The target is an RxLR effector protein from Phytophthora parasitica.

Target sequence: MRIKSWVKAKKTDDYVLTKLKLNELSDIALMEHAKFKIFEQFKIAGWLKEQATTTKAWKDLGLDRLSVAEVLEAAAFSTYVQYVLALNEKAKKIDFHNWKTLLGGGSETEFLVKVTTLVRKGRGITDLKLMVGSGSRSLEQEHNSIESPFVT

Starting binder sequence: NKEEEKEKKIRSIMKIVRKIMKGFRALDEAEESGGGSEEEIEAIEELIRELMEQLEEELEELEEFIEEQ

This is the structural model for those sequences.
Amino acid sequence: MRIKSWVKAKKTDDYVLTKLKLNELSDIALMEHAKFKIFEQFKIAGWLKEQATTTKAWKDLGLDRLSVAEVLEAAAFSTYVQYVLALNEKAKKIDFHNWKTLLGGGSETEFLVKVTTLVRKGRGITDLKLMVGSGSRSLEQEHNSIESPFVT
Amino acid sequence: NKEEEKEKKIRSIMKIVRKIMKGFRALDEAEESGGGSEEEIEAIEELIRELMEQLEEELEELEEFIEEQ
Repeated sequence: MRIKSWVKAKKTDDYVLTKLKLNELSDIALMEHAKFKIFEQFKIAGWLKEQATTTKAWKDLGLDRLSVAEVLEAAAFSTYVQYVLALNEKAKKIDFHNWKTLLGGGSETEFLVKVTTLVRKGRGITDLKLMVGSGSRSLEQEHNSIESPFVT
Repeated sequence: NKEEEKEKKIRSIMKIVRKIMKGFRALDEAEESGGGSEEEIEAIEELIRELMEQLEEELEELEEFIEEQ
């Protein structure tokens, strides 16, 4: 499959977009194009191979610059949700010790999306615990400073 | 005013998620101390499960609200 070959060869986003003939489209036209799904699968496969944090994927997709309402309407929201679910399935099969930092950190908005994704897919407390486990200590410290200059 | 109602539902959902986050923090502290009783840990987990049920209900209501628009 071309996606696996591109990921293994560490092809850039621009290379893949050019191969899919998506490289000259505006952001809106790109996200609506039928082949955009192939680009999304390339991103997800790359993140999985790199063991990227959900926060890296969040930032790569530009979601860190949006309000909650804007995130829920963004086309990239679906790509993030797909990655969270893929990572959750992978975490069930791997020694979670190496994955704890992948699941912690990030904004309150990202935490909301991550938790709601798992709940809406019928995941139980065990799955949530894996995705927010002891690594969520870092996330909790960031959110407990909500009254910090960042939030007010 | 439908946008205001959507925002209120999102804020309600965020409150529930914050409670879930605090529940996981409490659970982690109980387990980290090595002294949390099995009963204490089970009580915290049951609270988290109740919050997850509330969250699922609120998400369904939000989705229905959006679909009716």

Every structure and outcome here reflects how a predictive model sees the interface, and none is a laboratory measurement.

## Trial 1

The binder takes two swaps, Met14→Arg in its first helix and Glu56→Leu in its second, and is predicted to bind far better than the starting design. Met14 rests against the target's Glu108 and Leu112, whereas Arg14 only grazes them, though its positive charge may suit the acidic Glu108. Position 56 moves from the target's Val119 to Arg120, whose long carbon stem offers leucine a nonpolar surface. Salt bridges to the target's Arg120 and Arg137 disappear elsewhere, so the contacts do not readily explain the gain. Both swaps are kept, and this design becomes the reference, the best so far.

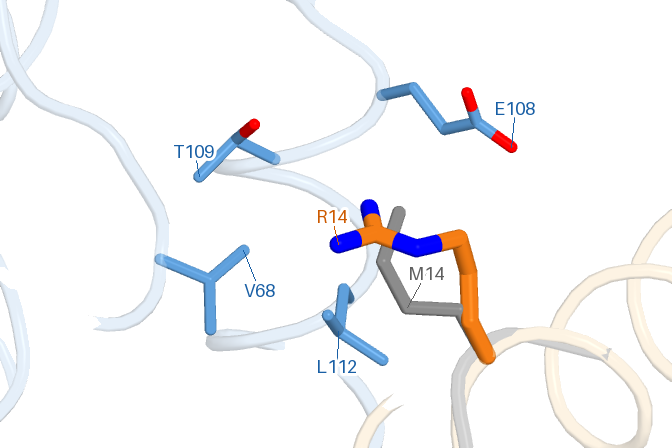
Met14→Arg beside the target's Val68, Glu108, Thr109 and Leu112, with the old side chain gray, the new one orange and target residues blue. These views use one predicted model apiece and draw its polar contacts as dashes; only those that persist from model to model count as bonds in the text.

## Trial 2

With Arg49→Ser and Glu63→Ser, both in the second helix, the binder comes out far behind the reference in the prediction. Arg49 lies against the target's Ile125, and Glu63 forms a salt bridge with the target's Arg120. The serines hardly reach either partner, so lost packing and lost charge pairing are both plausible causes. Neither swap is kept.

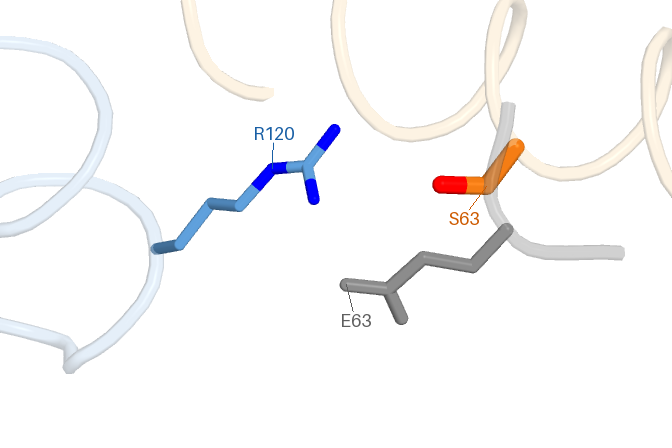
Glu63→Ser near the target's Arg120.

## Trial 3

Val17→Leu and Phe24→Met, in the first helix, make the binder much less likely to bind, by the model. Leu17 retains valine's contacts with the target's Phe111, Leu112 and Val115. Met24 still meets the target's Ile125, Leu128 and Lys129 but loses Val132, and the second helix also gives up some packing. A flexible chain may fill this site less well than a flat ring, although the larger residue at 17 could be responsible too. The reference stands.

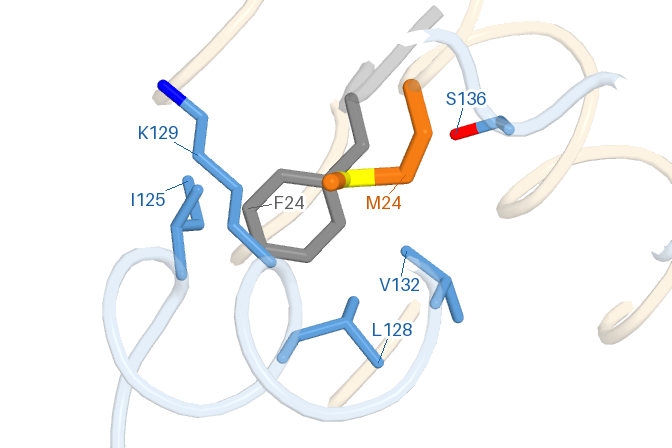
Phe24→Met among the target's Ile125, Leu128, Lys129 and Val132.

## Trial 4

Combining Arg18→Lys with Met52→Tyr gives a binder predicted to bind far worse. In the reference, Arg18 pairs with the target's Glu108, while Met52 nestles among the target's Val119, Gly124, Ile125 and Leu128. The model cannot place the variant with confidence, so there are no new contacts to compare. Lysine preserves the charge, making the bulky tyrosine the more natural suspect, but both swaps are dropped.

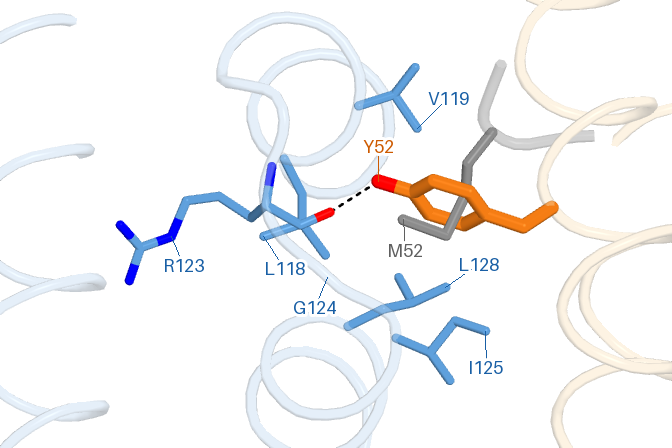
Met52→Tyr near the target's Val119, Gly124, Ile125 and Leu128.

## Trial 5

Met21→Phe and Arg49→Trp leave the binder far behind in the prediction. Phe21 keeps the target's Phe111 and adds Val132 and Leu139, while Trp49 keeps the target's Ile125 and adds Gly124. Meanwhile the binder's Met52 and Leu56 lose contacts. The larger rings may disturb their neighbors, a reminder that touching more residues need not mean fitting better. The reference is unchanged.

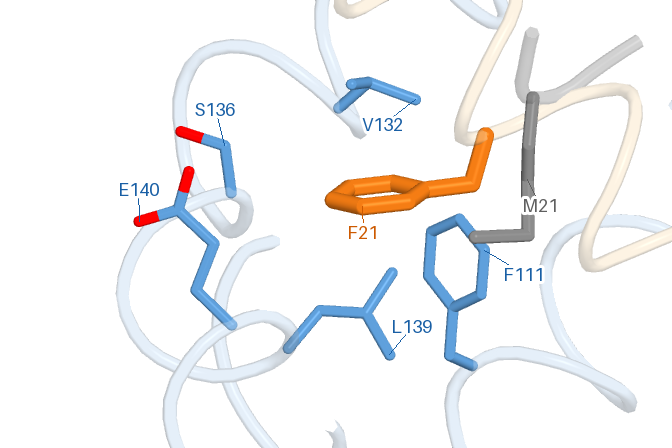
Met21→Phe beside the target's Phe111, Val132 and Leu139.

## Trial 6

A binder carrying Val17→Met and Met52→Ser is predicted to bind much worse. Val17 and Met52 both cover hydrophobic target surface, around Phe111 and Leu128 respectively, and the variant has no reliable placement. Position 52 has now been made both larger and smaller with the same result, which suggests a need for a medium-sized nonpolar chain, though each test includes another swap. Neither is carried forward.

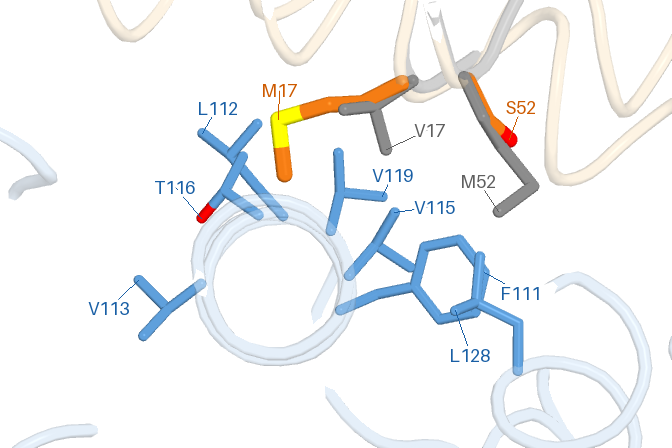
Met52→Ser and Val17→Met, with the variant laid onto the earlier pose, near the target's Phe111, Leu112, Val119 and Leu128.

## Trial 7

After Glu31→Tyr and Leu55→Met, the binder is more likely to bind, by the model. Position 31 gives up a salt bridge with the target's Lys129 and finds no steady replacement. Position 55 leaves the target's Thr116 and Val119 for Leu112. The whole binder shifts, bringing its Ile13 onto the target's Leu112 and its Ile20 onto Phe111. Closer packing on this hydrophobic patch may explain the gain, though the swaps are not tested separately. Both enter the reference.

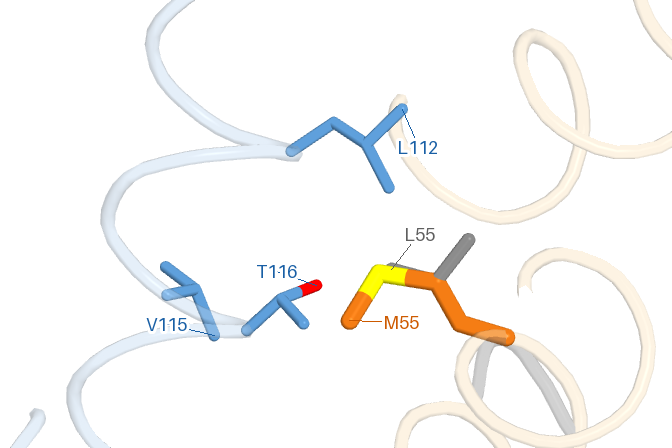
Leu55→Met, with the old binder laid onto the new pose, beside the target's Leu112, Val115 and Thr116.

## Trial 8

Ile66→Leu alone, near the end of the second helix, comes out ahead in the prediction. Ile66 touches the target's Ala69, Leu72 and Glu73, and Leu66 keeps the nonpolar partners while leaving the glutamate. Leucine branches farther from the backbone and generally favors helices more than isoleucine does, and either property could help. The swap joins the reference.

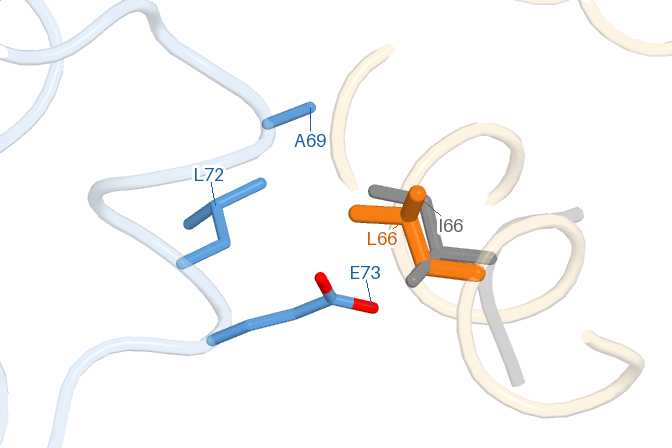
Ile66→Leu beside the target's Ala69, Leu72 and Glu73.

## Trial 9

With Phe24→Leu and Glu63→Met, the binder is predicted to bind far worse. Phe24 now spans the target's Phe111, Ile125, Leu128, Lys129 and Ser134, whereas Leu24 reaches only Leu128 and Val132. Met63 lies against the target's Arg120 but cannot pair with its charge. Either loss could matter, and both echo earlier trials at these positions. The swaps are discarded.

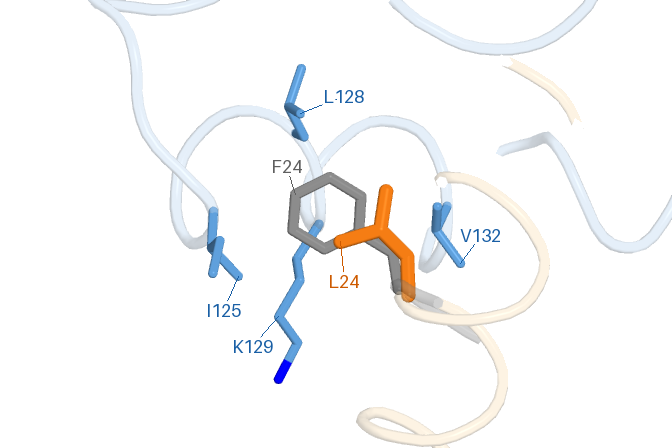
Phe24→Leu, with the old binder laid onto the new pose, near the target's Ile125, Leu128, Lys129 and Val132.

## Trial 10

Glu29→Ala together with Leu59→Tyr makes binding less likely, by the model. Position 29 has no stable target contact before or after. Tyr59 keeps leucine's contacts with the target's Leu72, Leu112 and Thr116 and extends to Arg120, while the binder's Phe24 loses the target's Ser134. Position 59 is the likelier cause because it sits in the interface. The reference stays.

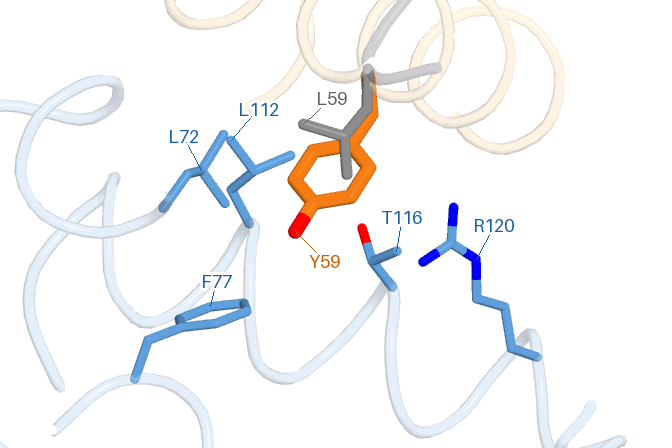
Leu59→Tyr among the target's Leu72, Leu112, Thr116 and Arg120.

## Trial 11

The pair Ile13→Val and Arg49→Ile falls far behind in the prediction. Val13, though smaller, still touches the target's Leu112. Ile49 loses arginine's contact with the target's Ile125, and the binder's Asp28 and Tyr31, which meet the target's Lys129 in the reference, let go of it. Serine, tryptophan and isoleucine at 49 all accompany large setbacks, hinting that arginine's long, flexible chain suits the site. Neither swap is retained.

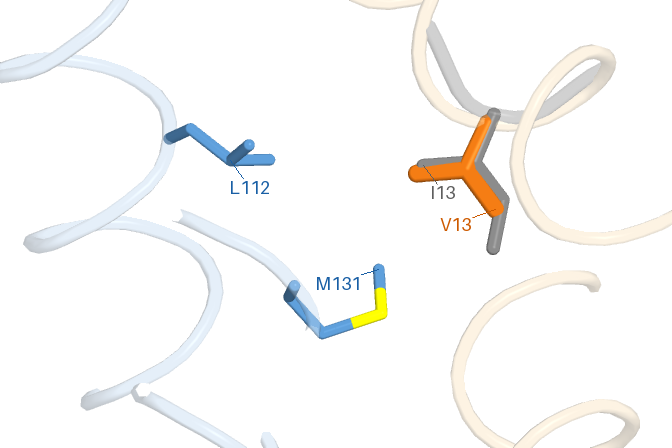
Ile13→Val, with the old binder laid onto the new pose, near the target's Leu112 and Met131.

## Trial 12

Lys22→Arg, in the first helix, is predicted to bind about as well as the reference. Lys22 has no lasting partner, while Arg22 reaches Pro149 near the target's C terminus. The charge is conserved, and this peripheral contact appears to add little. The reference keeps lysine.

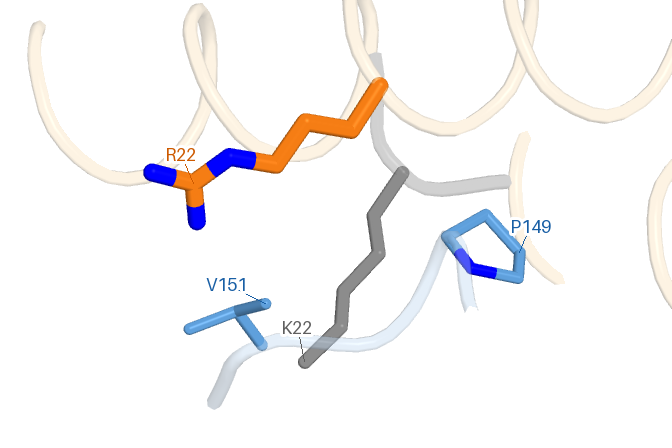
Lys22→Arg near the target's Pro149 and Val151.

## Trial 13

Leu59→Tyr on its own is predicted to bind worse. As in trial 10, the ring adds the target's Arg120 to leucine's contacts, and the binder's Phe24 parts from the target's Ser134. Tyrosine is therefore enough to cause a setback without the swap at 29. Its bulk or polar hydroxyl may fit poorly between the target's Leu72 and Leu112. Leu59 stays.

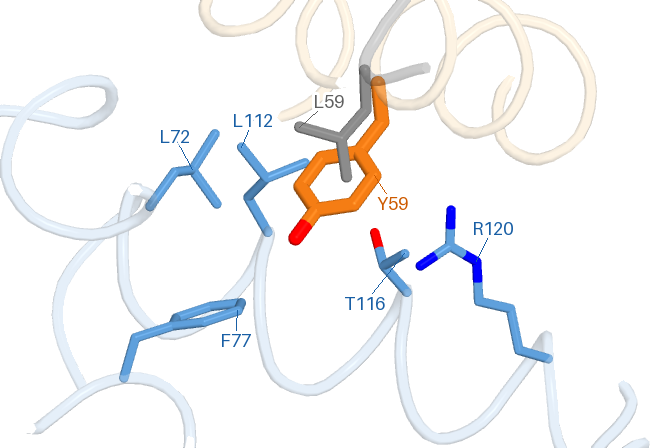
Leu59→Tyr beside the target's Leu72, Leu112, Thr116 and Arg120.

## Trial 14

Asp28→Met and Met55→Leu yield a binder that is much less likely to bind, by the model. Met28 forfeits aspartate's salt bridge with the target's Lys129 and makes no steady contact. Leu55 returns from the target's Leu112 to Thr116 and Val119. The binder shifts, and its Ile20 and Phe24 come off the target's Phe111. Both the missing charge and the altered seating may contribute, and the reference holds.

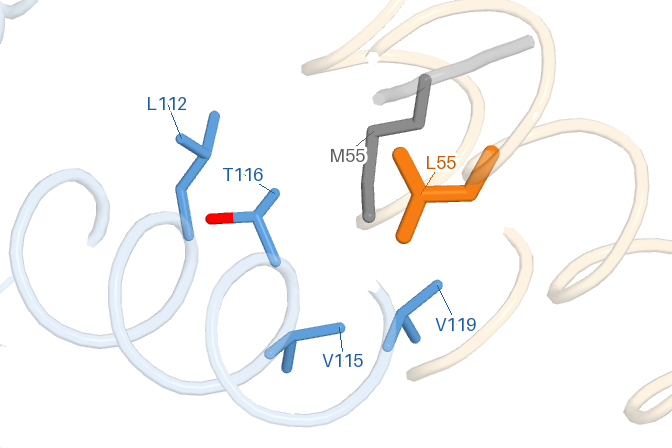
Met55→Leu near the target's Leu112, Val115, Thr116 and Val119.

## Trial 15

When Phe24→Leu accompanies Met55→Leu, the design comes out far behind in the prediction. Leu24 loses the target's Phe111 and Ile125, despite gaining Val132 and a backbone hydrogen bond to Ser134. Leu55 again trades the target's Leu112 for Thr116 and Val119, and the binder shifts, undoing the contacts that its Ile13 and Ile20 gain in trial 7. This suggests that Met55 helps set the favored position on the target. Both swaps are set aside.

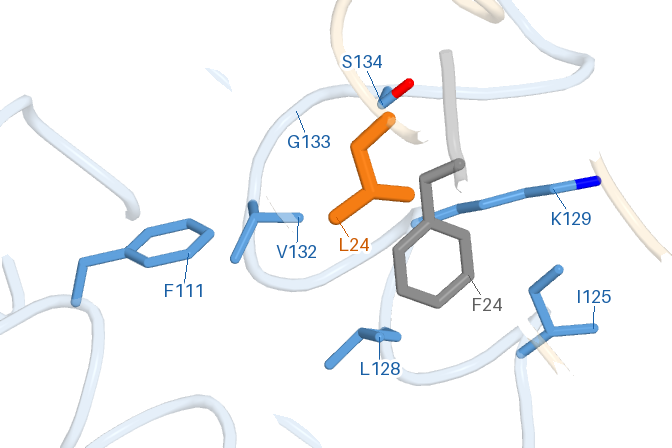
Phe24→Leu among the target's Phe111, Ile125, Leu128, Lys129, Val132 and Ser134.

## Trial 16

With Ile13→Met and Leu59→Tyr, the binder is predicted to bind far worse. Met13 keeps isoleucine's contact with the target's Leu112. Tyr59 gains a hydrogen bond to the target's Arg120 but loses Leu112, and the binder's Ile20 and Phe24 lose the target's Phe111. The setback exceeds that of Tyr59 alone, so Met13 probably adds a cost in this combination. The reference remains.

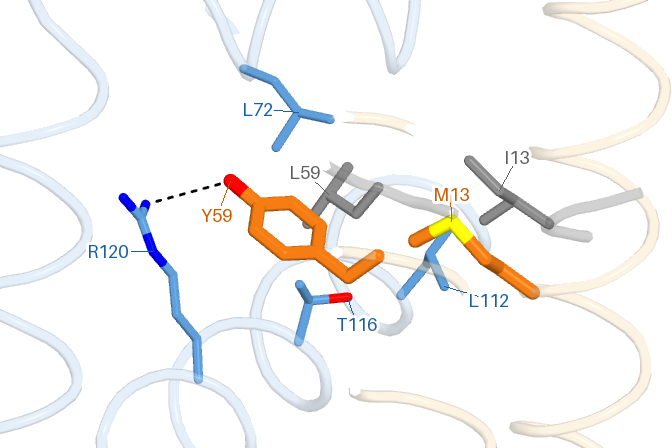
Leu59→Tyr and Ile13→Met near the target's Leu72, Leu112, Thr116 and Arg120.

## What this target wants

The best design is the reference from trial 8, carrying Met14→Arg, Glu31→Tyr, Leu55→Met, Glu56→Leu and Ile66→Leu. It is predicted to bind far better than the start, with a confidently modelled interface.

Final binder sequence: NKEEEKEKKIRSIRKIVRKIMKGFRALDEAYESGGGSEEEIEAIEELIRELMEQMLEELEELEEFLEEQ

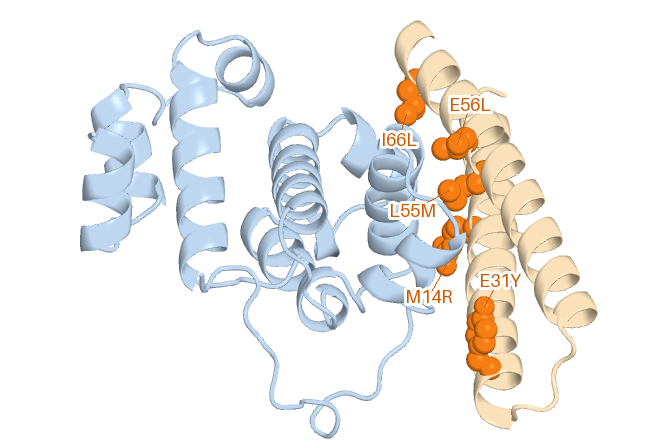
The final complex, with the target pale blue, the binder pale orange and side chains that differ from the start as orange spheres.

The predictions favor a closely fitted nonpolar face. The binder's Ile13, Val17, Ile20, Met21 and Met55 cover the target's Phe111 and Leu112. The binder's aromatic Phe24 and flexible Met52 meet the target's Leu128, while the long Arg49 lies on the target's Ile125. Leucines at binder positions 56, 59 and 66 extend the face across the target's Thr116, Leu72 and Ala69.

Around this face, the favored design matches charges: its Arg14 and Arg18 pair with the target's Glu108, its Asp28 with Lys129, and its Glu63 with Arg120.

The predictions disfavor tyrosine at 59 and, less certainly because these swaps come in pairs, removing the ring at 24, resizing 13, 17 or 52, putting a ring at 21, replacing Arg49, restoring leucine at 55, or neutralizing 28 or 63. Extra contacts alone are a poor guide, since side chains that reach farther often cost packing elsewhere.